# Mutating a minibinder against a nucleotidyltransferase domain-containing protein

The target was a nucleotidyltransferase domain-containing protein from an uncultured Adlercreutzia species.

Target sequence: MIDAITDAVPTDSIYIFGSYARREERPSSDVDIMVVTENDDERPIRYATTASTSISRLMYDAGLDYDLLARFRDDYQDRKTRRTTVDYAIANEGVKIYG

Starting binder sequence: MSELRREVERLMREVYRRLREEIERELRRAGVDYELIVDERGVAVIIRKGDNELQTVADLGEFLRRYTASPEERERVIRKFARRALRKAGYLQ

Backbone model:
Amino acid sequence: MIDAITDAVPTDSIYIFGSYARREERPSSDVDIMVVTENDDERPIRYATTASTSISRLMYDAGLDYDLLARFRDDYQDRKTRRTTVDYAIANEGVKIYG
Amino acid sequence: MSELRREVERLMREVYRRLREEIERELRRAGVDYELIVDERGVAVIIRKGDNELQTVADLGEFLRRYTASPEERERVIRKFARRALRKAGYLQ
């Protein structure tokens, strides 16, 4: 998973968040993934799509549902200071698996 | 040969248009602020709630495989995608 993402997009860091990070996951739970990328002119949604595609076969074979979002490094640093954002939750309860 | 390519491209644009309309129908029922993208690169939605911006994406090949398998699978893949996006907008309560 990590190698596939880092090969596909300009990756700064990767976090697992949501129920898996809180250890509250059920068999039907999605693995929630945040990919913080280097800043770029590309839209973050295109990096999210590219990263998601890079792991789709691997996650399918493992029997894992997943949900992936991408954020530029500077945007993540800004948003994580605001209590109403997913980025804040990731900064406080997420598990950094790369970076 | 160029006529066949143009016809295939037209058919694919029609498939994307219909897929977009079906997903939007589900999202509009929820009344959320969204941006939906459906093209050759994938199926993606952005939902905004206050300061929060959340993405949900799906691999196009996998999505279309289910979408074209049967009427039941078509409805299921649309609802699953839309429901995932809407659940995330509440930050998984």

Every structure here was predicted, and every effect came from comparing those predictions rather than from measurement.

## The first two strands and the third helix

The first mutant combined E35→K in the binder's first strand with K88→V in its third helix, and was predicted to diminish binding relative to the starting baseline. E35 had formed a salt bridge with target R43, and K88 another with target D67. The mutant could not be placed reliably, plausibly because one charge was reversed and the other removed.

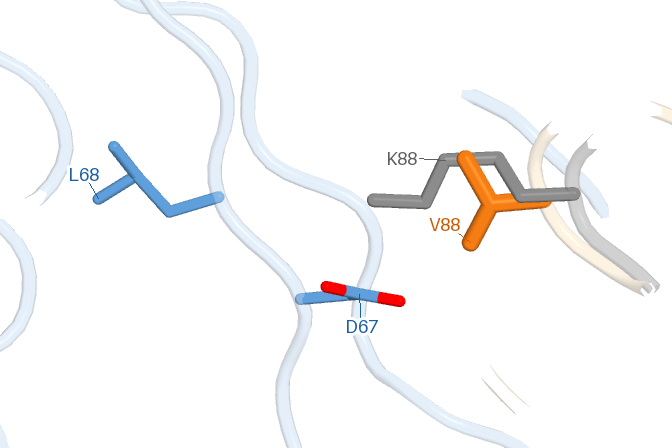
K88→V overlaid on the baseline pose near target D67 and L68, with the old side chain gray, the new one orange and target residues blue. Throughout, dashed lines are the polar contacts of just the one model drawn; the text goes by what most predictions agree on, which may be fewer bonds.

Pairing I37→Q in the first strand with R84→I in the third helix was disfavored by the calculation. I37 had only grazed the target, whereas R84 had paired with target D30 and rested against target D67. Isoleucine cannot form that salt bridge, which may explain why no dependable complex emerged.

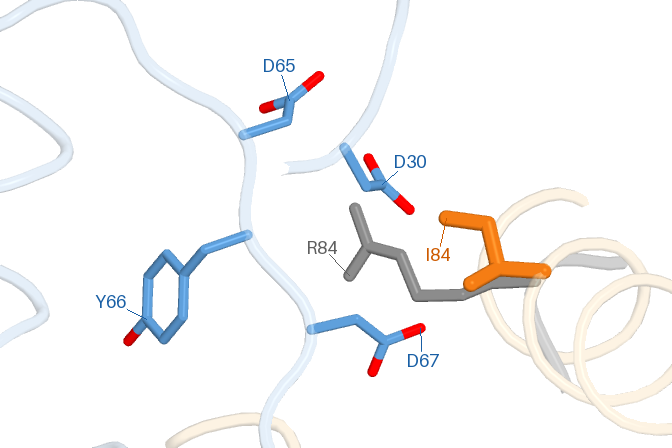
R84→I overlaid on the baseline pose, beside target D30, D65, Y66 and D67.

With E62→K in the second helix and R84→Q, the design was less likely to bind, by the model. Its position on the target was uncertain. E62 had made little contact, so the result hinted that a polar but neutral glutamine could not replace arginine beside target D30.

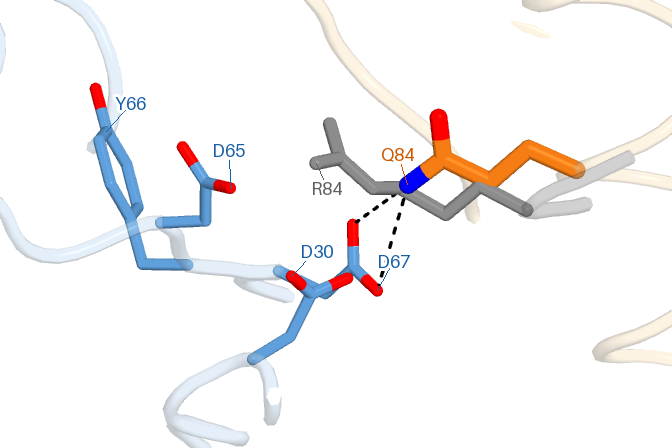
R84→Q beside target D30, D65, Y66 and D67.

R41→K in a loop and A44→N in the second strand were predicted to destabilize the complex. No clear binding mode remained. Lysine preserved the positive charge that had lain near target R46, while asparagine was perhaps too large and polar for the spot where A44 had met target I45.

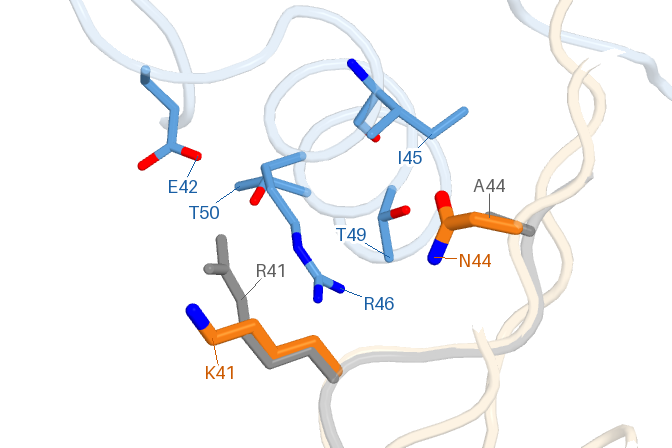
R41→K and A44→N overlaid on the baseline pose, near target I45, R46 and T49.

## The third strand and its neighbors

L19→I in the first helix and N52→D in the third strand were predicted to boost binding greatly. Position 19 had no lasting target contact. D52 kept the asparagine's hydrogen bond to the backbone of target V86 and added a salt bridge with target R71, which probably outweighed repulsion from nearby target D87. Farther along the strand, binder T56 and V57 gained hydrogen bonds to target D67. Both mutations entered the baseline.

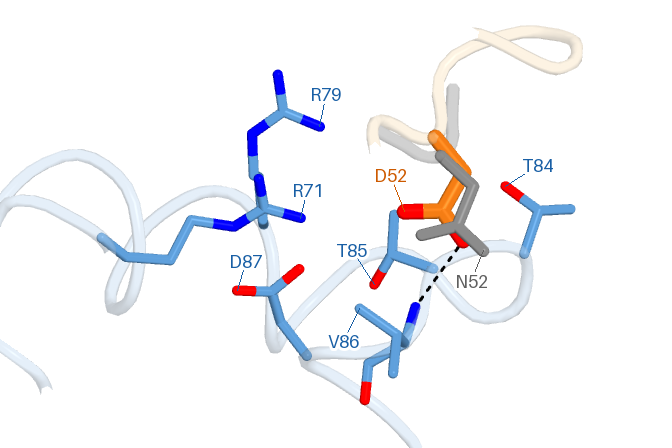
N52→D among target R71, R79, T85, V86 and D87.

The calculation strongly disfavored I37→W with R41→D. Tryptophan settled against target I45, and D41 turned a like-charge pairing with target R46 into a salt bridge. However, binder D39 lost its own bridge to that arginine, and T56 let go of target D67. The new charge pair apparently replaced an existing one instead of adding to it.

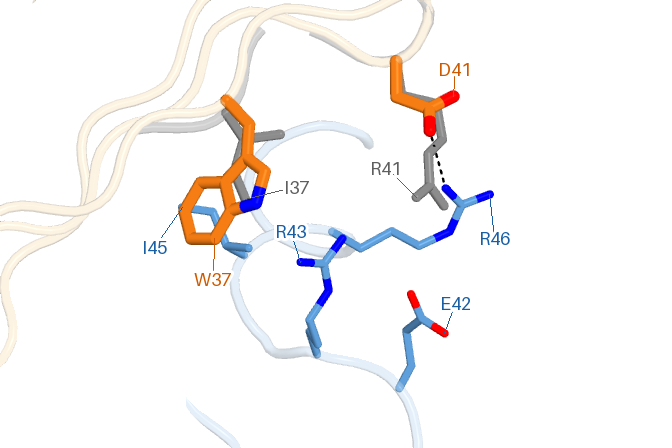
R41→D and I37→W near target E42, R43, I45 and R46.

I37→W returned alongside I46→V in the second strand, and this mutant was predicted to diminish binding. Both new side chains touched target I45, but binder T56 and V57 lost their hydrogen bonds to target D67. The bulky tryptophan may have shifted how the sheet sat.

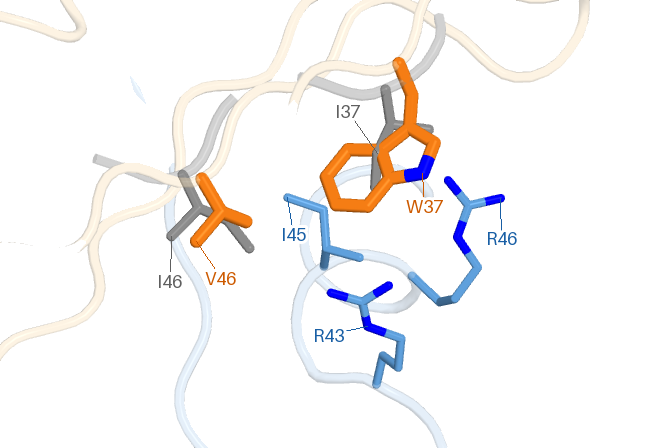
I37→W and I46→V beside target R43, I45 and R46.

E53→L in the third strand, together with E62→L, left predicted binding about the same. Position 53 bonded to target R71 through its backbone, so leucine could do likewise. L62 made closer contact with target S56 and Y60, without evident net benefit. Neither mutation was kept.

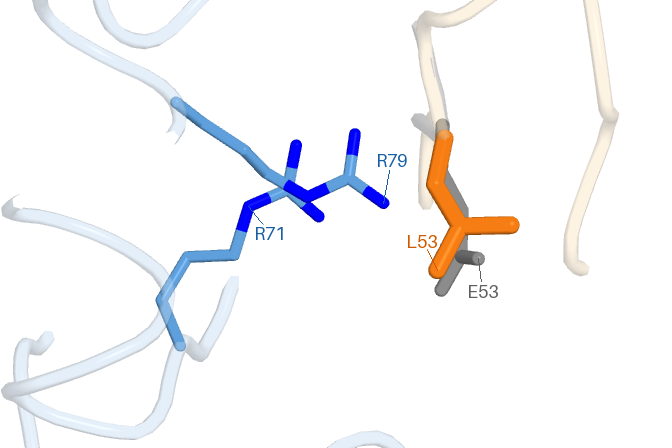
E53→L near target R71 and R79.

A mutant carrying D51→G, in the loop before the third strand, and E53→I was far less likely to bind, by the model. Glycine gave up a salt bridge with target R82 and a hydrogen bond to target T84, and may have loosened the loop. I53 added contact with target R79, but binder T56 separated from target D67.

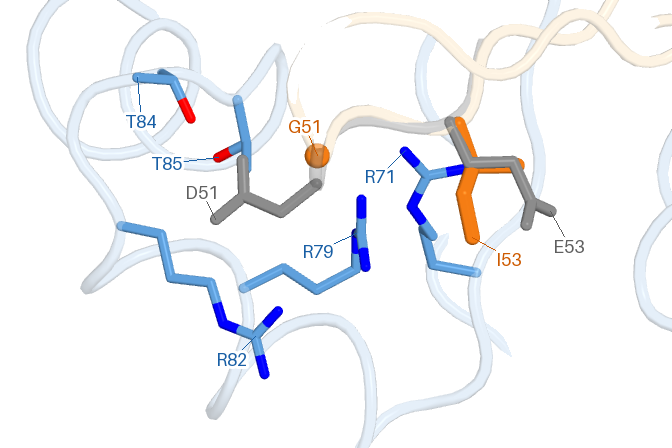
D51→G and E53→I among target R71, R79, R82 and T84.

D52→E with E62→T was predicted to destabilize the complex markedly. The longer acid paired with target R79 instead of R71, while T62 made no stable contact. Binder E53, L54 and T56 each lost an interaction, suggesting that one extra methylene could disturb much of the strand.

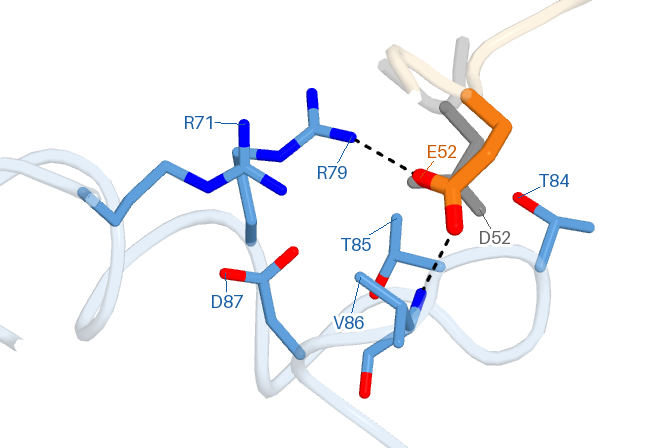
D52→E among target R71, R79, T85, V86 and D87.

Next came E53→Q and E62→K, which the calculation disfavored. Q53 retained the backbone bond to target R71, and K62 found no regular partner. Binder T56 and V57 lost their bonds to target D67, though contacts at the mutated sites did not explain why.

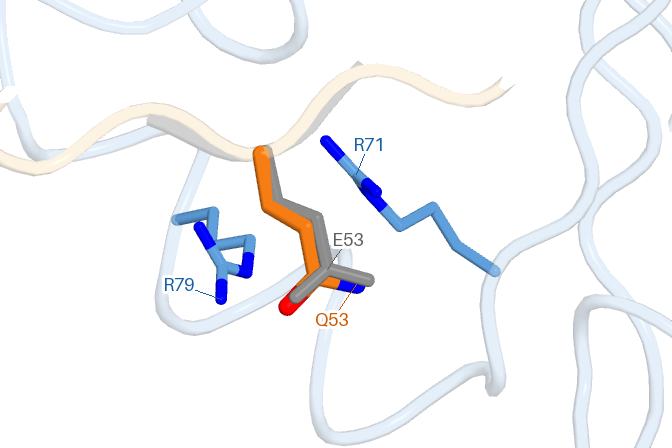
E53→Q near target R71 and R79.

Two methionines, I37→M and D51→M, were predicted to diminish binding. M37 reached target I45, while M51 merely leaned on target R82, where aspartate had formed a salt bridge. Binder D52 also lost its bridge to target R71, and T56 its hydrogen bond. Nonpolar contact seemed a poor trade for these polar links.

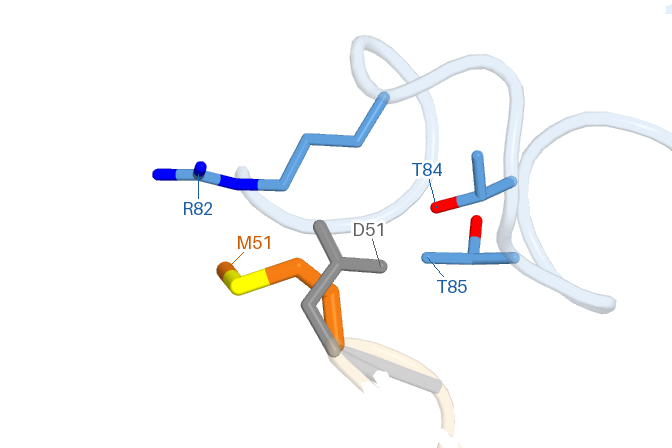
D51→M beside target R82, T84 and T85.

By the model, D51→Y with R84→F made binding much less likely. No trustworthy arrangement of the two proteins was found. The aromatic rings removed the charges that had paired with target R82 and D30, respectively, and either loss could have contributed.

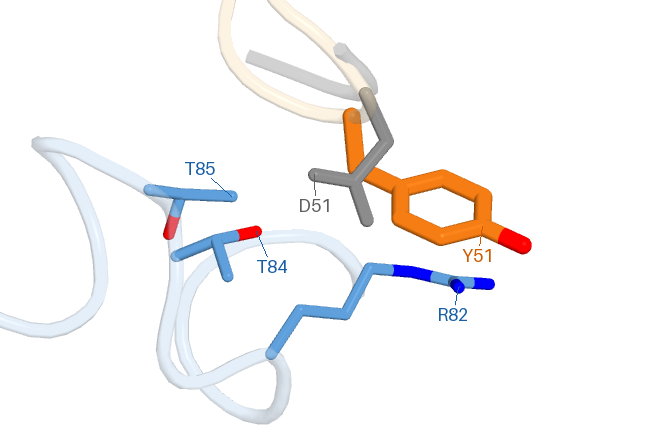
D51→Y beside target R82, T84 and T85.

D39→E in the first strand and A58→V in the third were heavily disfavored by the calculation. E39 still bridged to target R46, and V58, like alanine, only brushed target S52. These local contacts offered no explanation, although binder T56 and V57 again lost their bonds to target D67.

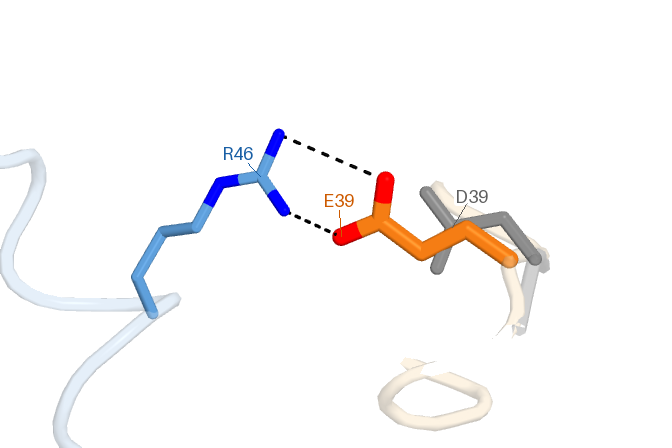
D39→E beside target R46.

Combining R41→K with D52→E was predicted to destabilize the complex. Lysine sat against target R46 much as arginine had. E52 bridged to both target R71 and R79, yet binder Q55 parted from target L69, and T56 from target D67. Both glutamate mutants thus suggested that the shorter aspartate seated the strand better.

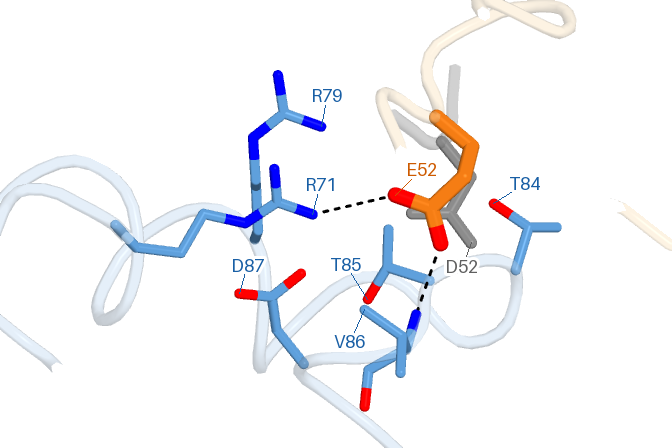
D52→E with target R71, R79, T84, T85, V86 and D87.

## The loops and adjoining strands

G50→P in the loop before the third strand and G61→Y in the second helix made the design more likely to bind, by the model. Neither position held a persistent target contact. Neighboring D51 came to rest on target T84 while losing its links to target R79 and R82, so the contacts gave no clear reason. Replacing flexible glycines may have steadied the binder's backbone. Both mutations joined the baseline.

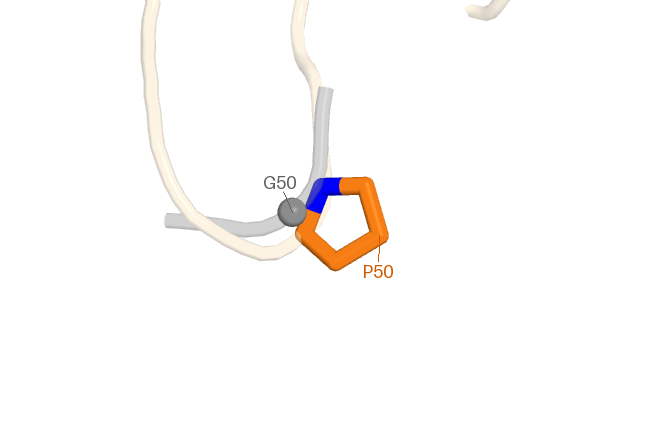
G50→P, with no target residue near enough to be drawn.

T56→A in the third strand and D59→N in the following loop were predicted to diminish binding sharply. N59 kept a hydrogen bond to target T53, but alanine, lacking threonine's hydroxyl, lost contact with target D67. Binder V57 also released target D67 and L68, and R84 lost its bridge to target D30, consistent with T56 anchoring this region.

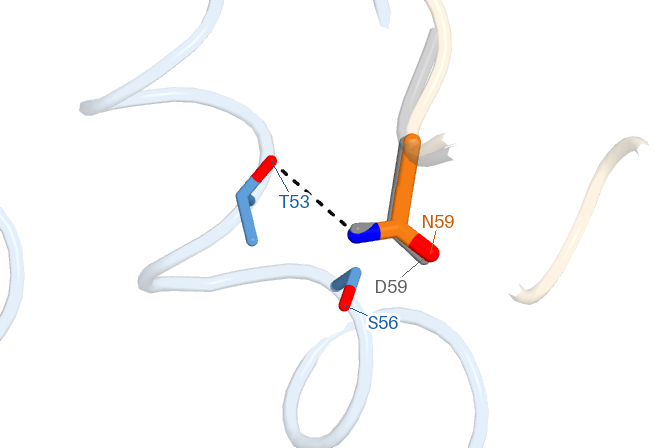
D59→N beside target T53 and S56.

R20→K in the first helix with A44→G in the second strand was favored by the calculation. Position 20 had no consistent target contact, and glycine touched target I45 less than alanine had. Removing the methyl group may have allowed a closer fit elsewhere: binder V57 regained contact with target I45, while R41 and D51 gained backbone hydrogen bonds to target T49 and T84, respectively. This mutant became the baseline.

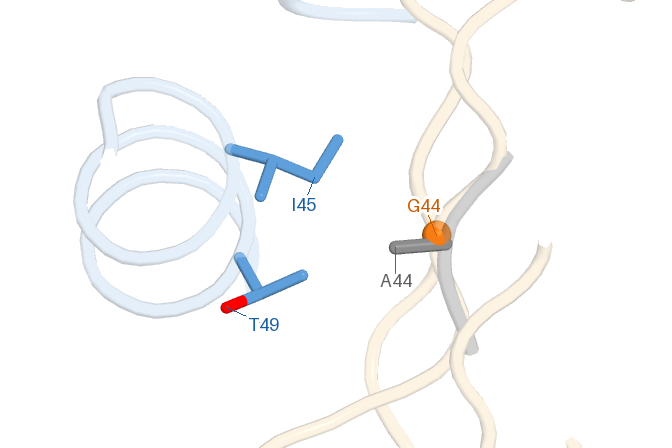
A44→G beside target I45 and T49.

D39→E with D52→A was predicted to destabilize the complex severely. The binder no longer had a well-defined placement. Alanine removed the charge that by then bridged target R71 and R79, a plausible cause, although D39→E had also appeared in an earlier disfavored mutant.

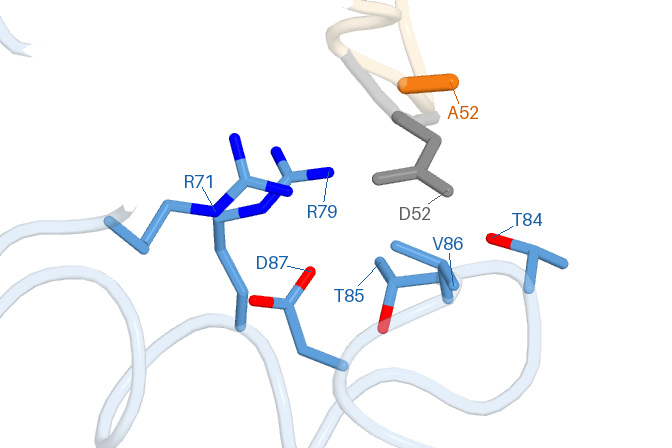
D52→A among target R71, R79, T85, V86 and D87.

## The whole interface

The best design carried L19→I, R20→K, A44→G, G50→P, N52→D and G61→Y, and was far more likely to bind than the starting design, by the model. These mutations arrived in pairs, so none could be credited alone.

Final binder sequence: MSELRREVERLMREVYRRIKEEIERELRRAGVDYELIVDERGVGVIIRKPDDELQTVADLYEFLRRYTASPEERERVIRKFARRALRKAGYLQ

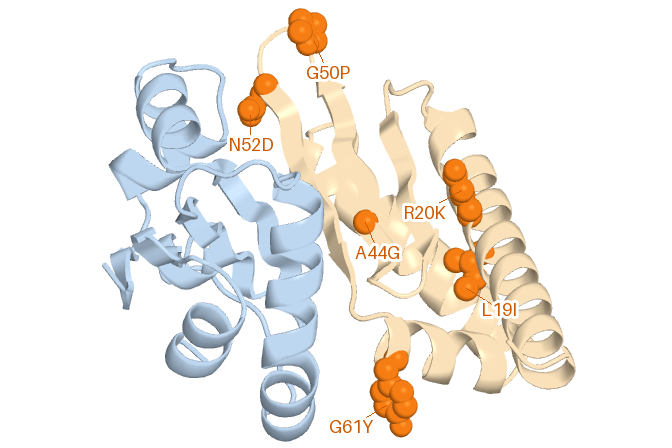
The final complex, with the target pale blue, the binder pale orange and side chains that differ from the start as orange spheres.

The predictions favored an interface centered on the binder's third strand. It combined a short acid at 52 for target R71 and R79, a backbone bond from 53, and nonpolar side chains at 54 and 57 for target V86 and the patch around target I45. Binder Q55, T56 and D59 supplied hydrogen bonds to target A70, D67 and T53, respectively. Every disfavored mutant that could still be placed had lost the bond from T56.

Around that strand, the favored designs kept complementary charges: acids at binder positions 35 and 39 for target R43 and R46, and bases at 80, 84 and 88 for target D65, D30 and D67. They also held aspartate at 51, isoleucine at 46 and a very small residue at 44.

The calculations argued against removing those charges, lengthening the acids at 39 or 52, or adding bulk at 37. A new local contact was generally not favored when it came at the expense of the third strand's hydrogen bonds.